The target is a death-on-curing family toxin from a bacterial type II toxin-antitoxin system.

Target sequence: MKVYTYLSLEDIFGLHEISLSEFGGSQGVRDMGLVESALYQPQQTFGGEDLYPDLWTKAAALGFSIAENQPFLDGNKRTASLSMLVFLDVNGFDFHAPEGSLFEKMIEIANKKINRENLAQWLKANSSPTS

Starting binder sequence: DAIDELIDVAEERAEEIADELEDDEEVKKAAIKFAILVLRALLKLKRYDGDLDDDDDDDDDDDDDEERLERIFDIIAKAIEAYIERRKKARRQ

This is the structural model for those sequences.
Amino acid sequence: MKVYTYLSLEDIFGLHEISLSEFGGSQGVRDMGLVESALYQPQQTFGGEDLYPDLWTKAAALGFSIAENQPFLDGNKRTASLSMLVFLDVNGFDFHAPEGSLFEKMIEIANKKINRENLAQWLKANSSPTS
Amino acid sequence: DAIDELIDVAEERAEEIADELEDDEEVKKAAIKFAILVLRALLKLKRYDGDLDDDDDDDDDDDDDEERLERIFDIIAKAIEAYIERRKKARRQ
Repeated sequence: MKVYTYLSLEDIFGLHEISLSEFGGSQGVRDMGLVESALYQPQQTFGGEDLYPDLWTKAAALGFSIAENQPFLDGNKRTASLSMLVFLDVNGFDFHAPEGSLFEKMIEIANKKINRENLAQWLKANSSPTS
Repeated sequence: DAIDELIDVAEERAEEIADELEDDEEVKKAAIKFAILVLRALLKLKRYDGDLDDDDDDDDDDDDDEERLERIFDIIAKAIEAYIERRKKARRQ
């Protein structure tokens, strides 16, 4: 049975603050409930089964929720990206993709050009074990 | 490689910060690992999120090496603090 390491609320706030420090933007939480919802999305179940049963669908659930629902005043795309990368890494996978492509993917989410499953497949295609 | 050197410097700083905040060696090692992992993720995000329209102009963005290091150290400190706080919360439960 695979056990996953999940990020905490403190991790998400730290990543958001780092994102603003490195890329700019105004501090502030637009909706705390949306932050919490995004954080716990990867662990959601239905009928006793995980809604997001593997690493990449869990990472996509986290990042997609932040990028789409925008729980912060600024830095949502960057925080979503950083959160996904950290989540993959703490679970043993390194992400690597062409320069600029992660940001373009976040824009595609905002423009409703891809869905959560598309994002998960893309993350999987661009991840490899770090061991 | 410049990134590897940066990681080495960051690791030394992370050790200093963790020593100030925690006495348990296992917790310190875990906090340091988390901090470096966050830094690696951030560096990848900047590389993968690079400005295809590299016209940066603007302003002076001649990066001051000292300011860049200060930002990295701030990232490390925030990551270590977040990890240690998470562990404190778990111990209370």

All structures and changes in binding described here come from computation, and none has been measured.

The first mutant, L42Y with L45D, is predicted to bind more weakly than the starting design. Both binder leucines lie in helix 2 against target Phe23 and Leu82, and the mutant cannot be placed reliably. A bulkier ring or a buried charge could each disturb this hydrophobic patch.

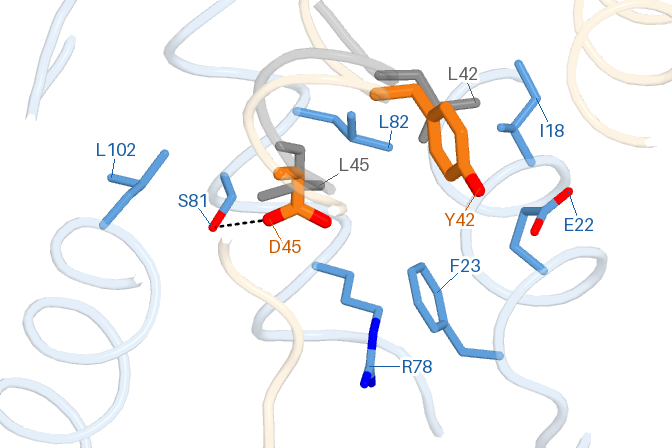
L42Y and L45D near target Phe23 and Leu82, with old side chains gray, new ones orange and target residues blue. In every panel, a dashed line is a polar contact in that particular model; a bond that most other predictions lack is treated as absent in the text.

The replacement D51G is predicted to be neutral. Neither aspartate nor glycine at this binder loop position makes lasting contact with the target.

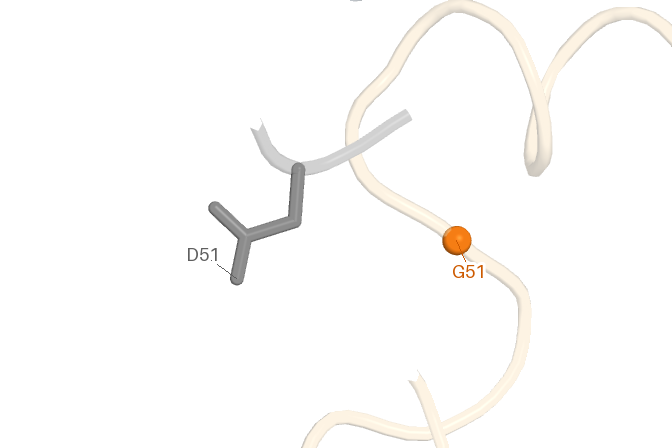
D51G, with the old binder laid onto the new pose and no target residue close enough to draw.

Predicted affinity decreases with F34V, I75L and A82V together. In the starting design, binder Phe34 rests against target Asp11, Ala82 grazes the same residue, and Ile75 meets target Ile18 and Glu22. All three replacements stay hydrophobic, so altered shape may matter, but the mutant's placement is uncertain.

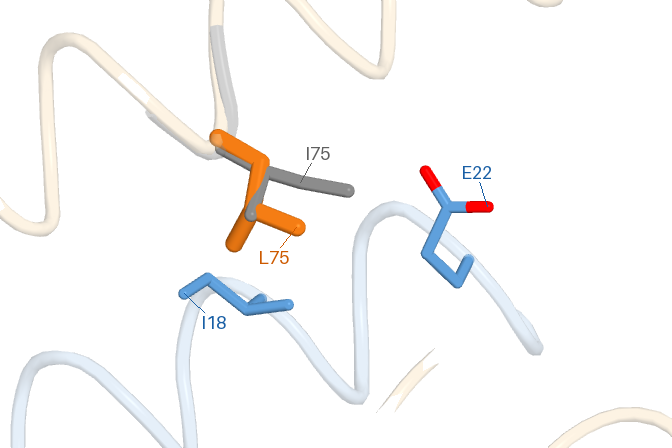
I75L laid onto the earlier pose, beside target Ile18 and Glu22.

For L42Q with R47N, the predicted effect is negative, and no dependable binding mode emerges. Binder Arg47 only brushes target Glu99, whereas Leu42 lies among target Ile18, Glu22, Phe23 and Leu82. A polar amide may suit this largely nonpolar site poorly.

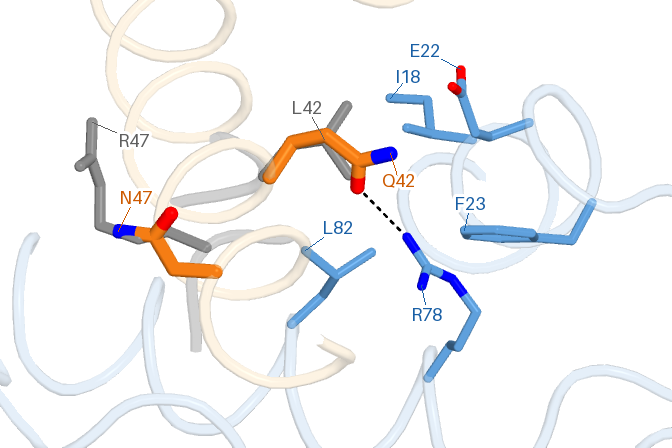
L42Q and R47N, with target Ile18, Glu22, Phe23 and Leu82.

The pair A41F and R71M is predicted to be deleterious. Binder Ala41 sits close to target Leu82, Leu85 and Val86, where a phenyl ring may not fit, and methionine cannot keep binder Arg71's salt bridge to target Glu22. The modelled complex is too uncertain to distinguish these explanations.

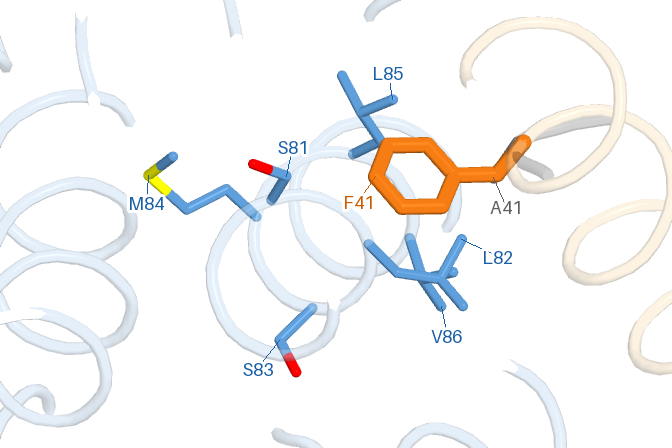
A41F laid onto the earlier pose, near target Leu82, Leu85 and Val86.

I75T leaves predicted affinity essentially unchanged. In binder helix 3, isoleucine's contacts with target Ile18 and Glu22 give way to a hydrogen bond from threonine to Glu22, apparently an even exchange.

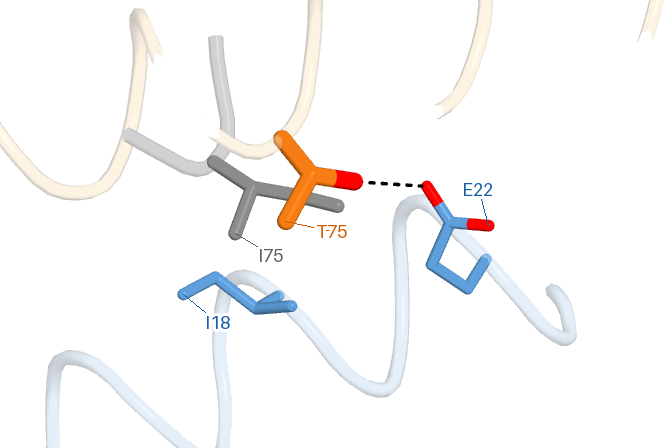
I75T beside target Ile18 and Glu22.

A mutant carrying A41L, D49I and R86N is predicted to bind more weakly. It enlarges binder position 41 and removes two salt bridges, from binder Asp49 to target Arg78 and from binder Arg86 to target Asp11. With no trustworthy model of the complex, the cause remains open.

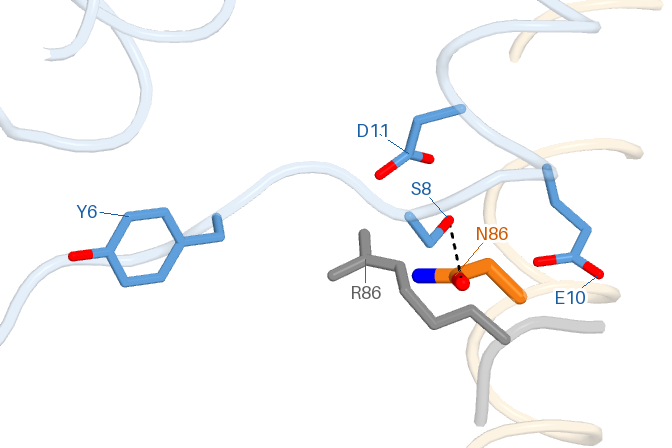
R86N near target Glu10 and Asp11.

Combining A41R, R71M and I75M is predicted to be strongly deleterious, and the binder's position becomes uncertain. Arginine brings bulk and charge toward target Leu82, Leu85 and Val86, while the methionines replace two partners of target Glu22. Every enlargement of binder Ala41 so far accompanies a loss, suggesting limited room, although none is tested alone.

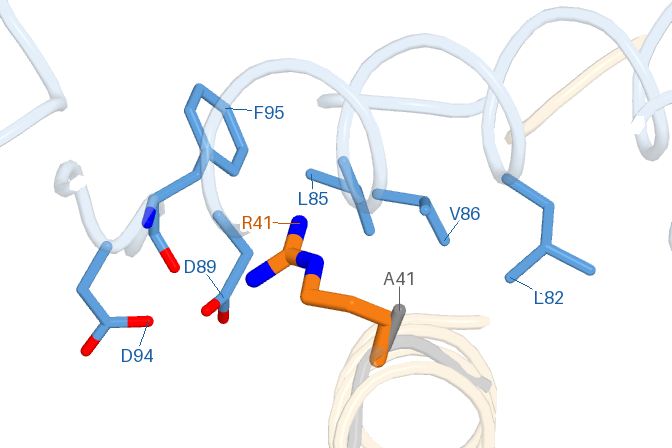
A41R laid onto the earlier pose, near target Leu85, Val86 and Asp89.

The predicted effect of D49S is neutral. This binder loop residue gives up its salt bridge to target Arg78 and lightly contacts target Gly100, Leu102 and Phe103. Binder Tyr48 gains a backbone hydrogen bond to target Leu102, perhaps offsetting that loss and some reduced packing in helix 2. The starting design remains the running best.

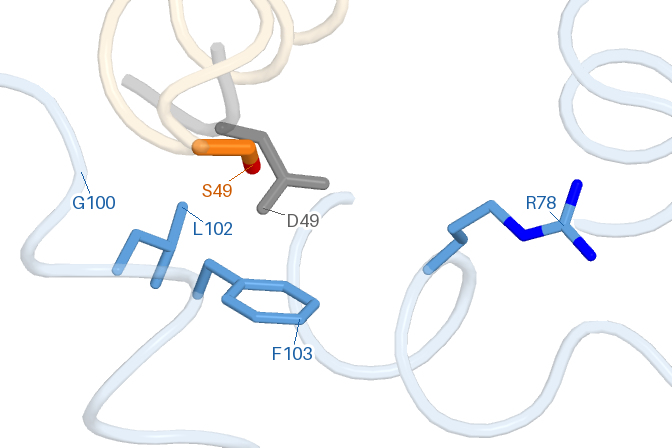
D49S with target Arg78, Gly100, Leu102 and Phe103.

With D8E, V38A and D51G, predicted affinity increases greatly. Binder positions 8 and 51 stay clear of the target, while at 38 valine's contact with target Leu15 becomes a light approach by alanine to Leu15, Ile18 and Val86. Binder Phe34 gains contacts with target Gly14, Leu15 and Ile18, although binder Arg71 loses its salt bridge to target Glu22. The smaller side chain may let helix 2 settle more snugly, but V38A is not tested separately. This mutant becomes the running best.

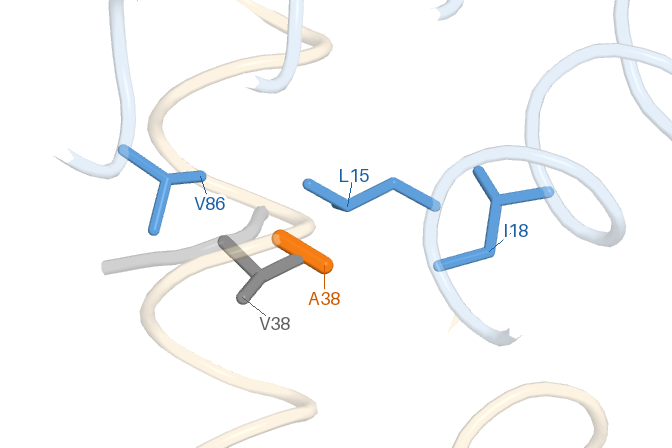
V38A facing target Leu15, Ile18 and Val86.

A38V with K78Q is predicted to bind much more weakly than the new running best. The restored valine again meets target Leu15, and binder position 78 moves from grazing target Ser21 to lying against Ile18. The binder shifts, and its Phe34 loses target Asp11, Gly14 and Ile18. This supports a preference for alanine at 38, though K78Q may contribute.

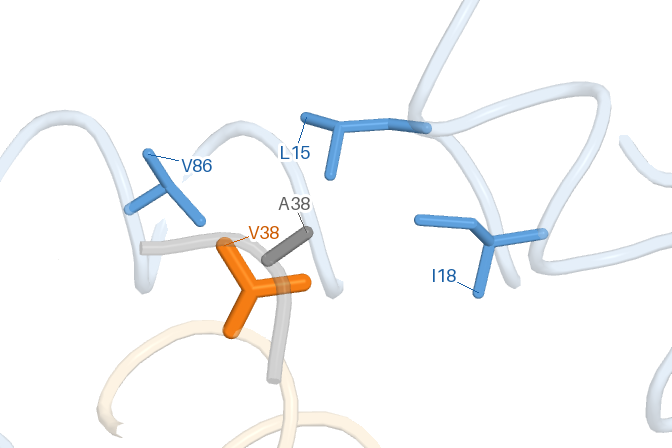
A38V facing target Leu15, Ile18 and Val86.

Together, G50K and A79V are predicted to be neutral. Lysine in the binder loop only skims target Glu99, as glycine does, and valine keeps alanine's contact with target Ile18. Binder Leu42 gains contact with Ile18 while Phe34 loses it, suggesting that packing is mostly redistributed.

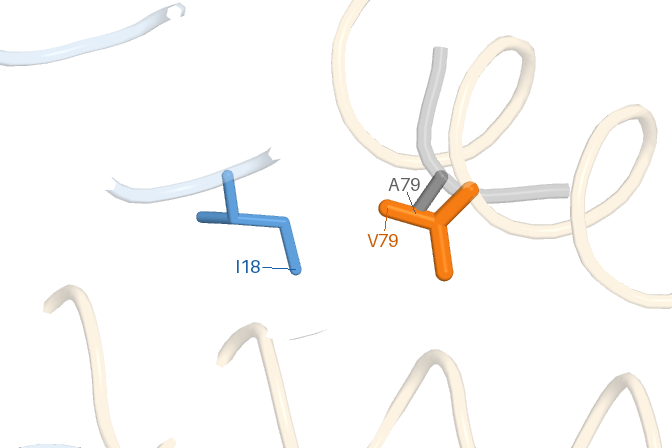
A79V against target Ile18.

Predicted affinity also holds steady with Y48V and D53N. Binder Tyr48 lies along target Phe95, His96 and Ala97 and hydrogen-bonds to the Phe95 backbone. Valine instead contacts target Ala97 and Leu102, keeps the backbone-to-backbone bond with Gly100 and adds one with Ser101, which may explain why the ring is dispensable. Binder position 53 stays away from the target.

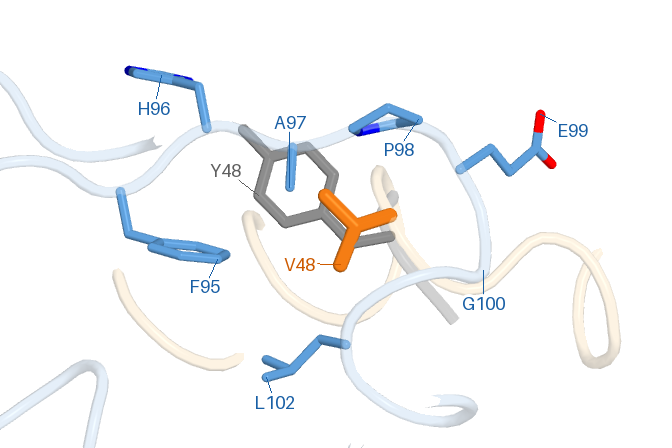
Y48V beside target Phe95, His96, Ala97 and Leu102.

The predicted effect of K44D, K46P and L52E is strongly negative, with no reliable placement of the binder. Its Lys44 and Lys46 form salt bridges to target Asp94 and Glu22, while Leu52 just reaches target Arg78. Both bridges are removed, aspartate may repel Asp94, and proline may distort helix 2.

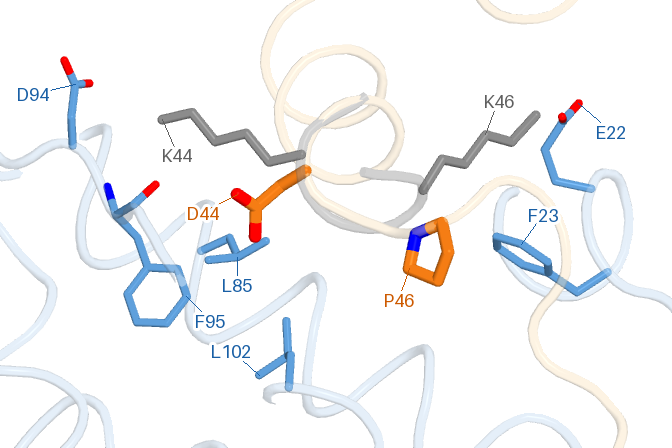
K44D and K46P laid onto the earlier pose, near target Glu22, Phe23 and Asp94.

A38Y with I75A produces a large decrease in predicted affinity and an ill-defined complex. Tyrosine probably crowds the space beside target Leu15, Ile18 and Val86, while shortening binder Ile75 may sacrifice its contact with target Glu22.

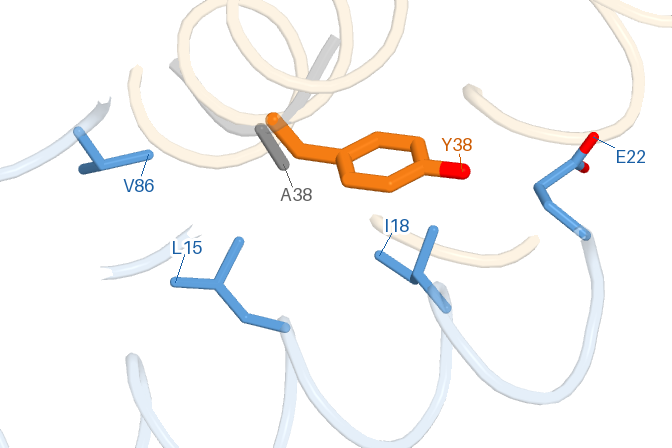
A38Y near target Leu15, Ile18 and Val86.

The single replacement R86L is predicted to be beneficial. In the running best, Arg86 of helix 3 contacts target Phe13 and forms a salt bridge to Glu17. Leucine keeps Phe13 and adds contact with target Glu10, while binder Tyr48 gains a backbone bond to target Ser101. Nonpolar packing appears more useful here than the charge pair, and R86L is carried forward.

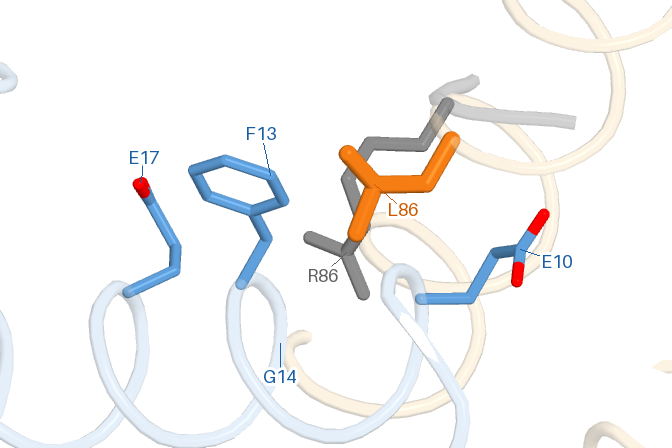
R86L among target Glu10, Phe13, Gly14 and Glu17.

Adding D49G and K88R gives a mutant predicted to bind more tightly. Binder position 49 loses its salt bridge to target Arg78 and retains only light contact with target Leu102 and Phe103, while position 88 has no stable partner before or after. The contacts do not explain the gain, though glycine might relax the loop. Both replacements are kept.

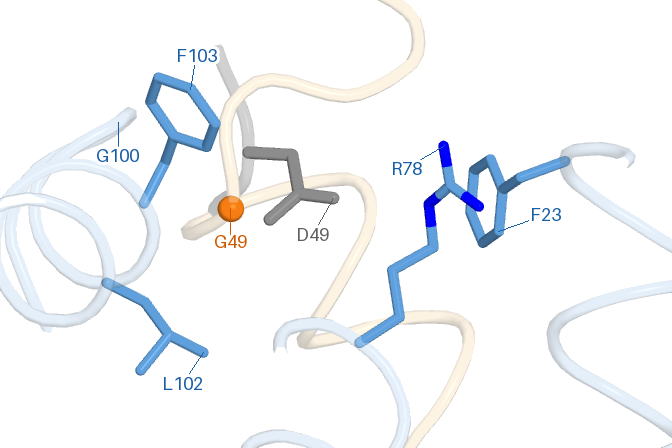
D49G near target Arg78, Leu102 and Phe103.

This mutant is the best overall. It carries D8E, V38A, D49G, D51G, R86L and K88R, has a confidently modelled interface, and is predicted to bind much more tightly than the starting design.

Final binder sequence: DAIDELIEVAEERAEEIADELEDDEEVKKAAIKFAILALRALLKLKRYGGGLDDDDDDDDDDDDDEERLERIFDIIAKAIEAYIELRRKARRQ

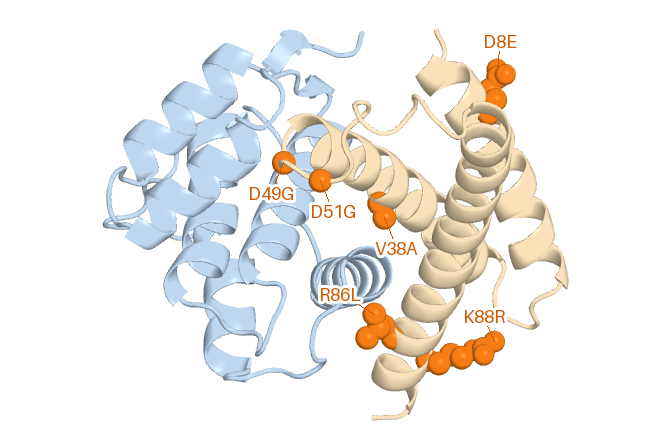
The whole final complex, with the target pale blue, the binder pale orange and side chains that differ from the start as orange spheres.

The predictions favor a binder whose helix 2 lays hydrophobic side chains along the target: Phe34 against Gly14 and Leu15, Leu37 against Val86 and Val90, and Leu42 and Leu45 against Phe23 and Leu82. Between them, alanine appears to suit binder positions 38 and 41. Basic residues flank this core, with binder Arg40, Lys44 and Lys46 pairing with target Asp89, Asp94 and Glu22, respectively. Binder position 48 bonds through its backbone to the target loop from Gly100 to Leu102 and accepts tyrosine or valine. In helix 3, leucine is favored over arginine at 86, beside target Phe13, and position 75 accepts isoleucine or threonine. The salt bridge from binder position 49 is dispensable.

The predictions disfavor bulk at binder positions 38 and 41, polar or charged replacements for Leu42 and Leu45, and acid or proline in place of Lys44 and Lys46, although each of these cautions rests on mutants with several replacements.